# A three-helix minibinder against a bacterial DUF3303 domain-containing protein

The starting design is an 89-residue minibinder with three helices and no reliably predicted position on its target, a bacterial DUF3303 domain-containing protein. Every structure and binding outcome here is computed, not measured.

Target sequence: MKFIVHWTQSQAGFRDAVDKFRKTGAQVPEGVTLLGRWWGMNGQGFAIVETDDAKAMFESTAEWGEFLTMDVTPAVEDAEAGEVLAKLY

Starting design: SASEARTARIAEILQRMVDTGEPQLLIRLQALYRNAEPLLRADQADPDADSPAVQKEIRDARELMRVIQRHIVEFRRAQRERRARDGGN

Predicted complex (target, then binder):
């Protein structure tokens, strides 16, 4: 399943988040595939991940959650979204 | 089990947030609670949701939500105790 991961930074967590990024490279955990990640220049960012191991994804989210406000949402691509809309019409 | 070990690491991270006690961490704990909901919905939407394996994952997701909620309650209790000590001084 694919997920949208979005985060925002506070001033209080900024230095710690940068420090964690420098030390770890923000590698995703085993069982999670990073499809793309963008760090916004205003302290926001998002990533698209794919995994069948939701606990692995949640552990990573919790580790970053000390320094960033993390939001995670399941995502579908156009084909699946189109199937739902086609059933309405 | 690997699932039990991952749950223990998550609880350790949540406990660090409670022990740190900075006000913004409550917002992040609450976001982590909301982030656990997609995990449960993903398991419930699995084509094999009736299988014993997926039913265990559903129980694990509910356990994660319970664990996070417990740490939110503990955070609020610790905040009240700190305010009482500071206000009584």
């Amino acid at each position: 399943m694919k997920f949208i991961v979005h985060w925002t930074q506070s001033q209080a967590g900024f230095r710690d988040a940068v420090d964690k990024f420098r030390k770890t490279g923000a590698q995703v955990p085993e069982g999670v595939t990073l499809l793309g990640r963008w760090w916004g220049m205003n302290g926001q960012g998002f990533a698209i991940v794919e995994t069948d191991d939701a606990k692995a994804m949640f552990e990573s989210t919790a580790e970053w959650g000390e320094f960033l406000t993390m939001d995670v949402t399941p995502a579908v691509e156009d084909a699946e979204a189109g199937e739902v809309l086609a059933k309405l019409y | 089990s690997a699932s039990e070990a991952r749950t223990a690491r998550i609880a350790e991270i949540l406990q660090r947030m409670v022990d740190t006690g900075e006000p913004q961490l409550l917002i992040r704990l609450q976001a982590l609670y909301r982030n656990a909901e997609p995990l449960l919905r993903a398991d419930q939407a699995d084509p094999d949701a009736d299988s014993p394996a997926v039913q265990k994952e559903i129980r694990d997701a509910r356990e994660l939500m319970r664990v996070i909620q417990r740490h939110i309650v503990e955070f609020r209790r610790a905040q009240r105790e700190r305010r009482a000590r500071d206000g009584g001084n």

Each mutant is compared with the reference, meaning the best design so far. Changes are always in the binder, and target residues are labelled as such.

## Around binder positions 6, 10 and 28

The first mutant modeled is R6F+L64E, and it appears to impair binding. Helix 1 trades a positive charge for an aromatic ring, and helix 3 trades a hydrophobic side chain for an acid. Neither design docks reliably, so contacts cannot explain the result.

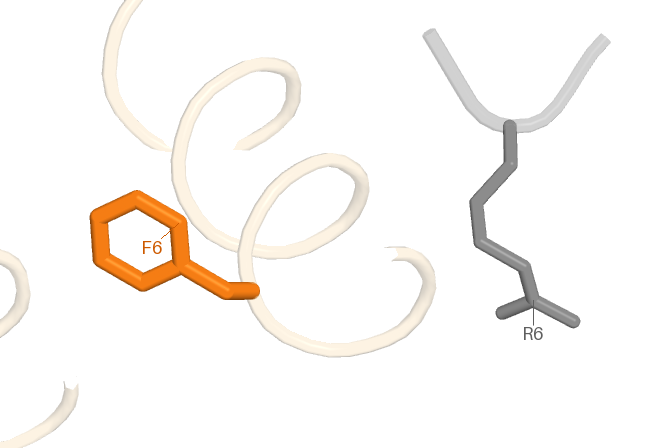
R6F, with the old binder laid onto the new pose, the old side chain gray and the new one orange; target residues, blue elsewhere, are too distant to be drawn. Throughout, dashed lines are the polar contacts of just the one model drawn; the text follows the consensus of the predictions, so the two can differ.

Predicted binding with R28I+A31L worsens. Both changes add hydrophobic surface to helix 2, about a turn apart, but the binder's placement remains uncertain and their effects cannot be separated.

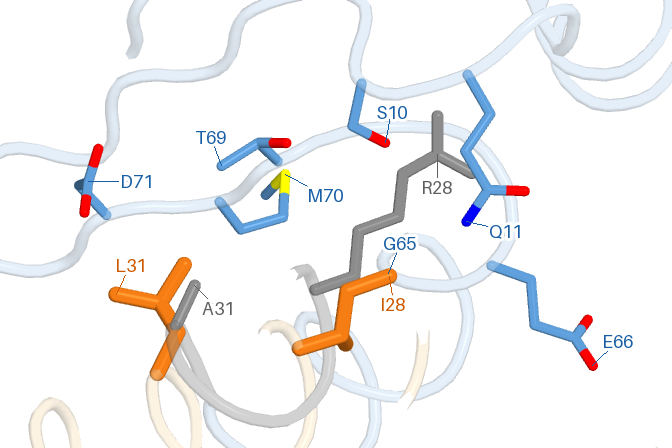
R28I+A31L with target S10, G65, E66 and T69 to D71.

With I10Q, the binder's computed hold on the target loosens. A polar amide replaces a branched hydrophobic side chain on helix 1. This suggests a nonpolar preference at position 10, although there are no dependable contacts to check.

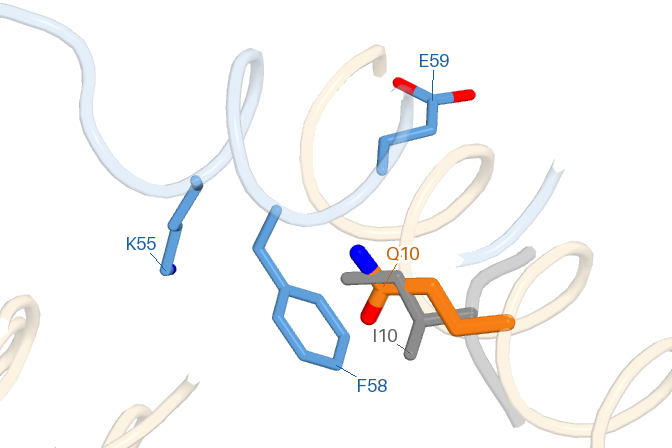
I10Q with target K55, F58 and E59.

R6H pushes predicted binding neither up nor down to any clear degree. The shorter, mostly neutral histidine leaves the docking unresolved, and R6 stays.

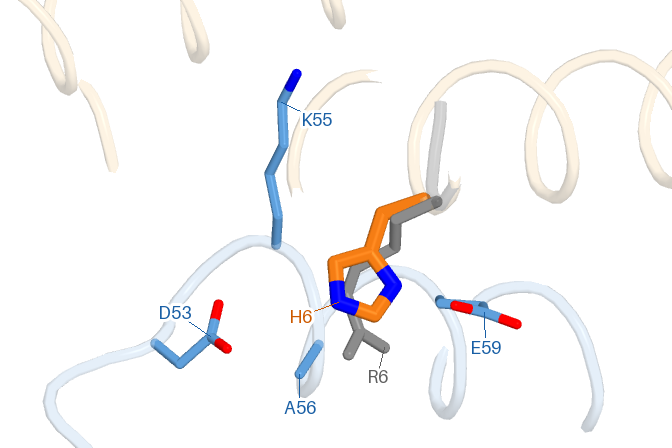
R6H with target D53, K55, A56 and E59.

What R6W+N35Y does is reduce predicted binding. Large aromatic side chains on helices 1 and 2 produce no settled interface to interpret. The starting design remains the reference.

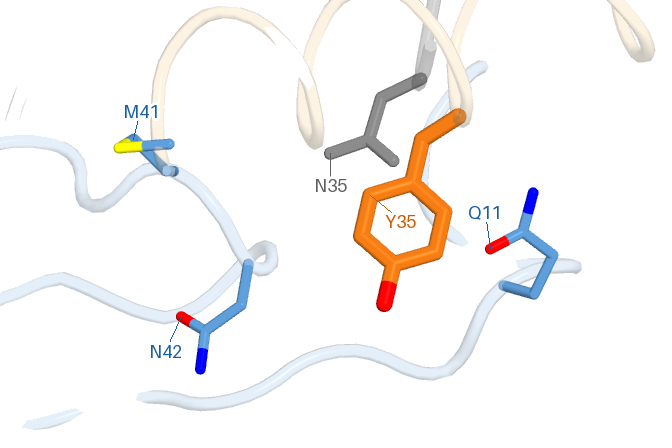
N35Y, with the old binder laid onto the new pose, beside target Q11, M41 and N42.

When R28N is introduced, the modeled complex is much tighter. The binder now takes up a well-defined position, in which N28 on helix 2 hydrogen-bonds to the backbone of target G65 and L68, and both packs against and hydrogen-bonds to target T69. A short amide plausibly suits the exposed backbone around this loop, where arginine may be too long and isoleucine offers no polar group. This mutant becomes the reference.

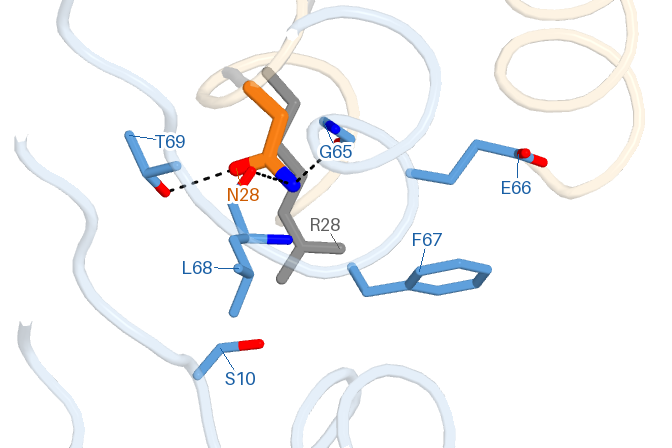
R28N with target S10 and G65 to T69.

## Helices 1 and 2 along the target's helix and strands

Modeling I13L+D43F suggests greatly enhanced binding. D43 has no consistent partner, whereas F43 lies against target M1, D52 and A54. On helix 1, L13 keeps the isoleucine's contacts with target A62 and E63 but leaves target E66. Binder R6 gains a hydrogen bond to the target E30 backbone and a salt bridge to target D53, while binder R9 switches from target E59 to target E63.

Replacing an acid near target D52 with a ring that buries surface is a likely benefit, but neither change is tested alone. Both are carried into the reference.

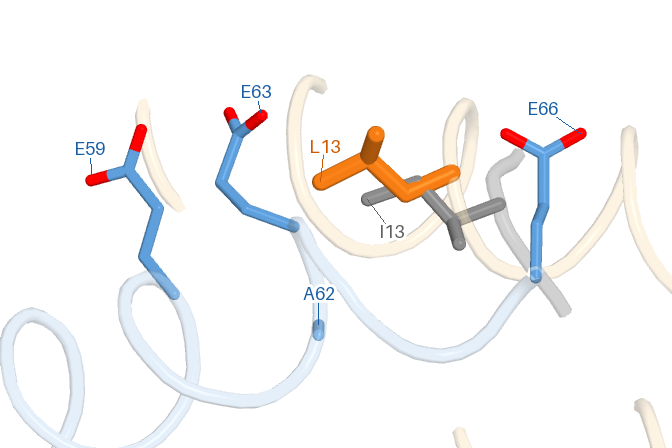
I13L with target E59, A62, E63 and E66.

Binding with S3E+N35Y is predicted to worsen. E3 makes a salt bridge to target K55 in place of the serine's hydrogen bonds. N35 hydrogen-bonds to the backbone of target M70 and V72, but Y35 gives this up and reaches toward the target helix at M57, F58 and T61. The new contacts may not repay the lost bonds to the strand, though S3E could contribute.

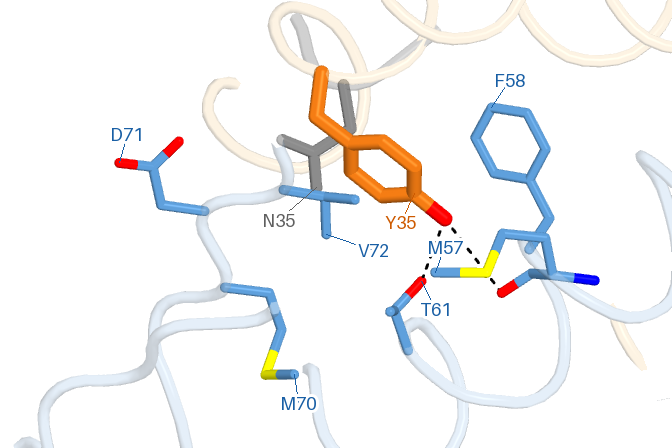
N35Y with target M57, F58, T61 and M70 to V72.

With L25A+F43Y, the modeled hold on the target loosens. A25 loses the leucine's contact with target E66. Y43 still meets target M1 and hydrogen-bonds to the target D52 backbone, but no longer packs against target D52 or A54. The salt bridge from binder R6 to target D53 also goes. Reduced packing at either end of helix 2 could be responsible.

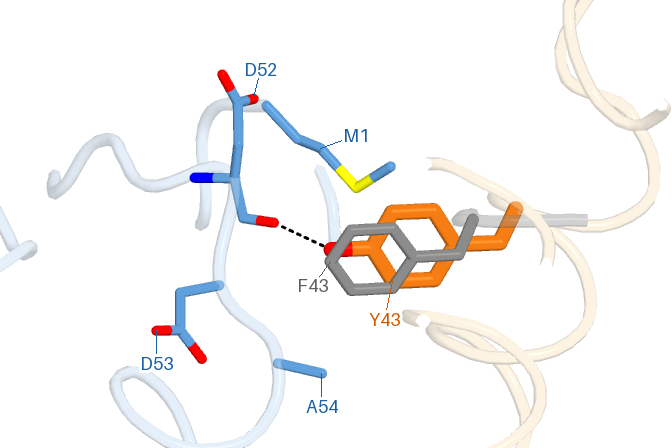
F43Y with target M1, D52, D53 and A54.

N35H+L39Q pushes predicted binding downward. H35 keeps the backbone hydrogen bond to target V72 and loses the one to target M70. L39 sits in a hydrophobic patch formed by target F3, A54, M57 and F58, of which Q39 retains only F3. A polar amide probably suits this patch poorly, although the pair does not isolate that effect.

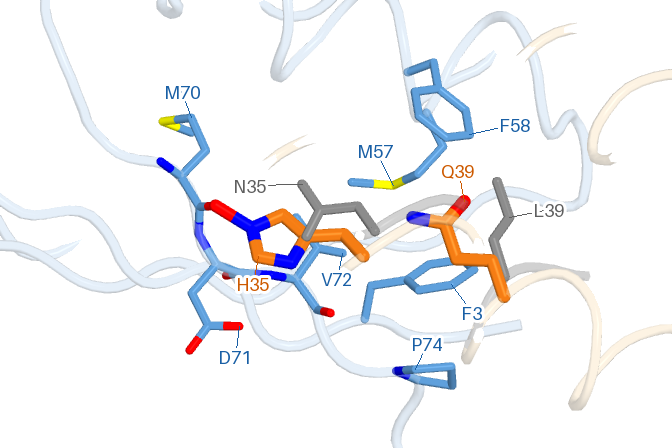
N35H+L39Q with target F3, M57, F58, M70 and V72.

What M17R+D60Q does is sharply reduce predicted binding. In the reference, M17 rests on target G65 and E66, and D60 on helix 3 forms a salt bridge with target K55. The mutant can no longer be placed with confidence. Losing either interaction might matter, but there are no trustworthy new contacts to compare.

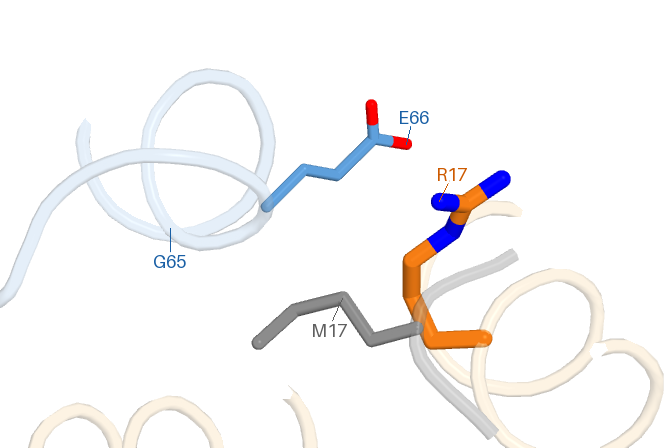
M17R with target G65 and E66.

When A31L+L39K is introduced, the computed complex is far weaker, and its geometry is again uncertain. A31 only grazes target T69 to D71, so leucine may crowd that strand. Lysine would bring a charge into the hydrophobic patch that L39 occupies, which is usually costly. Either could unseat helix 2.

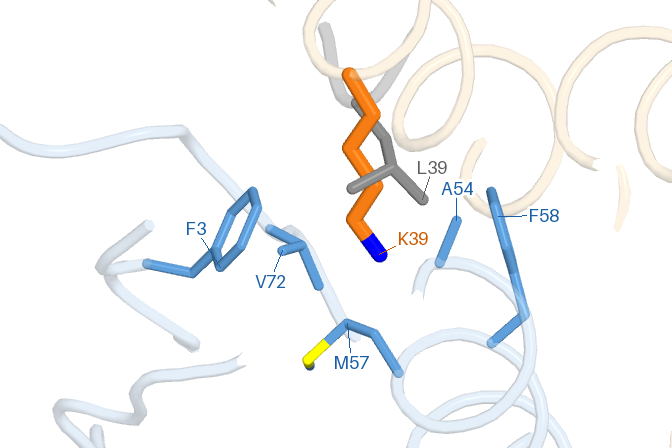
L39K with target F3, A54, M57, F58 and V72.

The next mutant modeled is L39S+A42I, which appears to impair binding severely. The small serine only brushes target F3, F58 and P74, leaving the leucine's patch largely vacant. I42 keeps the alanine's contact with target P74 but loses target M1. Extra bulk a turn away apparently does not make up for the missing leucine, and may itself fit badly.

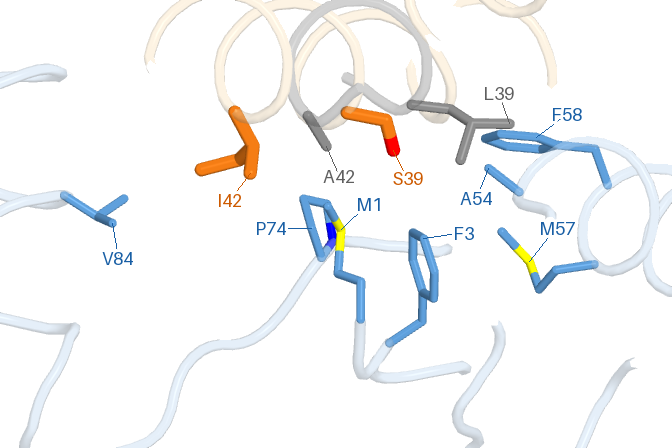
L39S+A42I with target M1, F3, A54, M57, F58 and P74.

Predicted binding with I10V+F43S worsens greatly. I10 touches target F58 and E59, while the shorter valine reaches only the latter. S43 keeps none of the phenylalanine's packing, and neighboring binder A42 comes away from target P74. Both changes remove nonpolar surface, a likely cause of the drop.

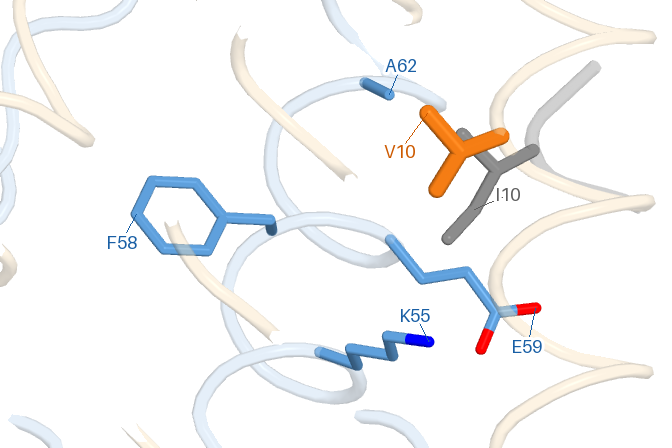
I10V with target K55, F58, E59 and A62.

## The middle of helix 2 and the target's strand edge

With N35D, the predicted hold on the target is essentially unchanged. Aspartate has nearly the shape of asparagine and preserves both the packing against target D71 and V72 and the hydrogen bond to the latter's backbone. It loses the bond to target M70 and puts a like charge near target D71, yet both seem tolerable. The reference keeps N35.

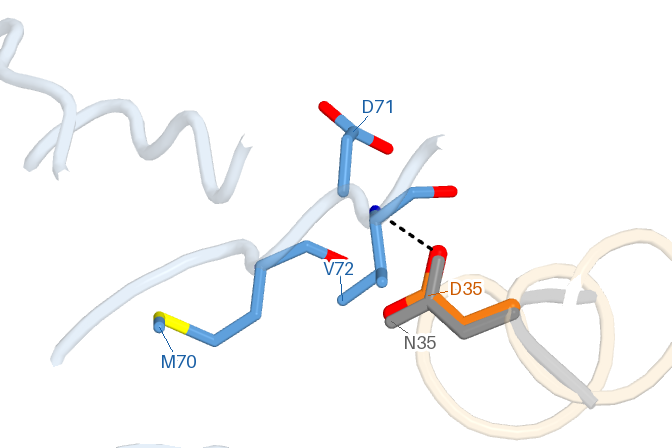
N35D with target M70, D71 and V72.

L32W+N35L pushes computed binding steeply downward. L32 lies against target T61 and A62, and tryptophan extends this to target F58, G65 and M70. L35 packs against target F58, V72 and P74 but loses the hydrogen bonds to the strand. Elsewhere, binder R6, I10 and Q24 lose interactions with target D53, F58 and T69, respectively. The bulky ring may shift the binder, and leucine may leave target backbone groups unsatisfied.

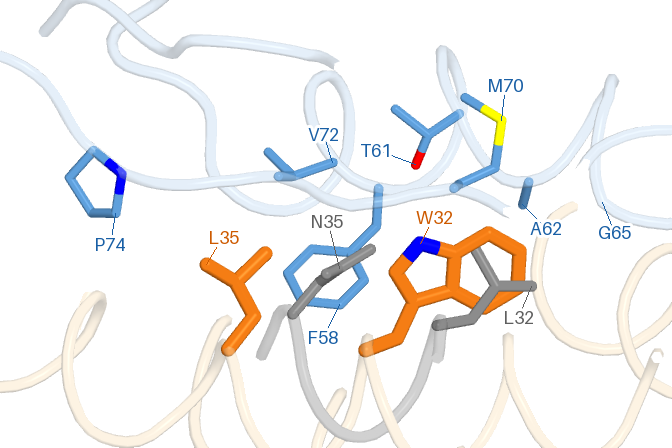
L32W+N35L with target F58, T61, A62, G65, M70, V72 and P74.

## Helices 2 and 3 around target F58 and P74

What F43N+L64F does is lower predicted binding. N43 makes no lasting contact where the ring was, and binder A42 loses target M1 and P74. On helix 3, F64 keeps the leucine's contact with target F58 but not with target K55. The result fits a need for packing at the end of helix 2, though L64F may share the cost.

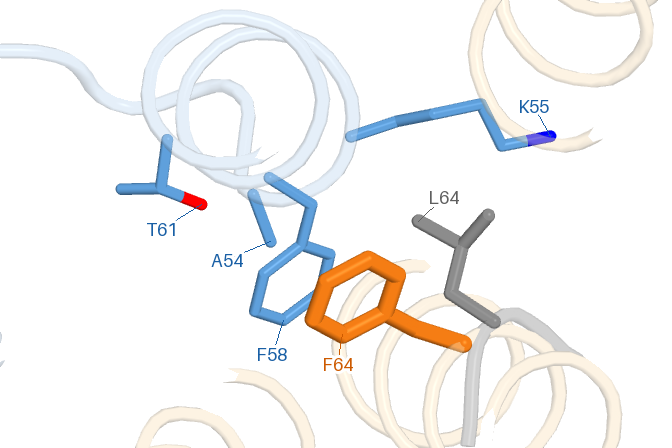
L64F with target A54, K55, F58 and T61.

When A61F is introduced, the modeled complex is much weaker. Alanine scarcely reaches target A54 and F58, and phenylalanine packs against both. However, binder N28 loses its hydrogen bond to the target L68 backbone, and binder E63 loses its salt bridge to target K55. The ring may act as a wedge, gaining local contact while disturbing the wider fit.

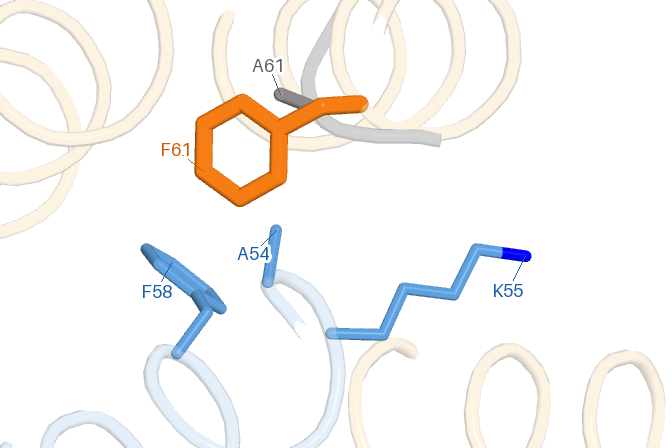
A61F with target A54, K55 and F58.

Modeling P38T+I68T suggests enhanced binding. T38 packs against target P74 as the proline does, while T68 has only a glancing contact with target F58, less than the isoleucine. Binder A42 gains target F3, binder R9 moves from target E63 to target E59, and binder R16 stops packing against target E66.

These contacts do not clearly explain the gain. Removing a proline may let helix 2 form more regularly, but neither change is isolated. Both are carried forward.

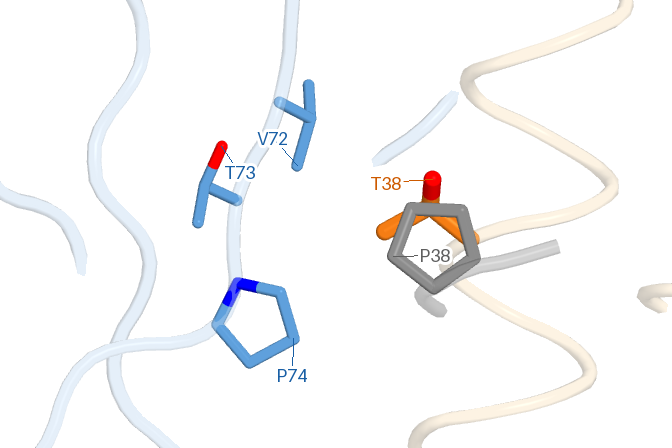
P38T with target V72, T73 and P74.

## The whole interface

The best design is the start with I13L+R28N+P38T+D43F+I68T. It is predicted to bind far better than the starting design, through a confidently modeled interface.

Final design: SASEARTARIAELLQRMVDTGEPQLLINLQALYRNAETLLRAFQADPDADSPAVQKEIRDARELMRVTQRHIVEFRRAQRERRARDGGN

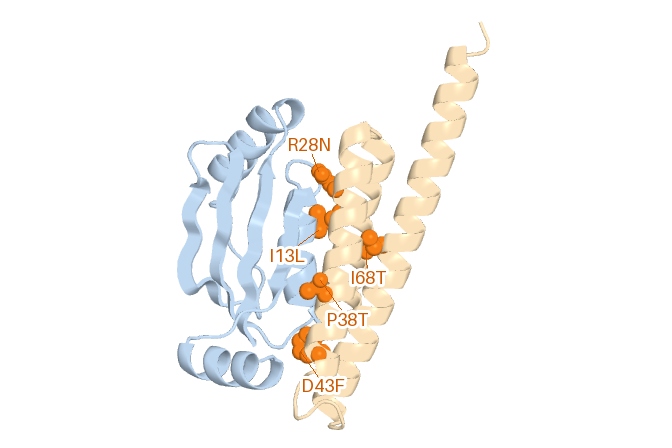
The final complex, with the target pale blue, the binder pale orange and side chains that differ from the start as orange spheres.

The predictions favor a helix 2 that pairs short polar side chains with hydrophobic packing. Asparagine at binder position 28, the only change shown to help on its own, bonds to the backbone of target G65 and L68. Asparagine or aspartate at 35 meets the strand backbone at target V72. Leucine at 39 covers target F3, M57 and F58, and phenylalanine at 43 covers target M1, D52 and A54, although the evidence for these two comes from paired changes. Threonines at 38 and 68 are likewise favored as a pair.

The flanking helices support this core. Binder I10 and L64 join L32 around target F58, while binder L13 and M17 follow the target helix toward its loop. Charges at the rim are mostly complementary: binder R6, R9 and R16 face target acids, and binder D60 and E63 pair with target K55.

The predictions disfavor a bulky ring at binder position 61 and glutamine at 10. With less certainty, they also disfavor polar or charged residues at 39, small polar residues at 43, and large or nonpolar replacements at 35. They argue especially against bulk that adds local contact at the expense of hydrogen bonds to the target's backbone.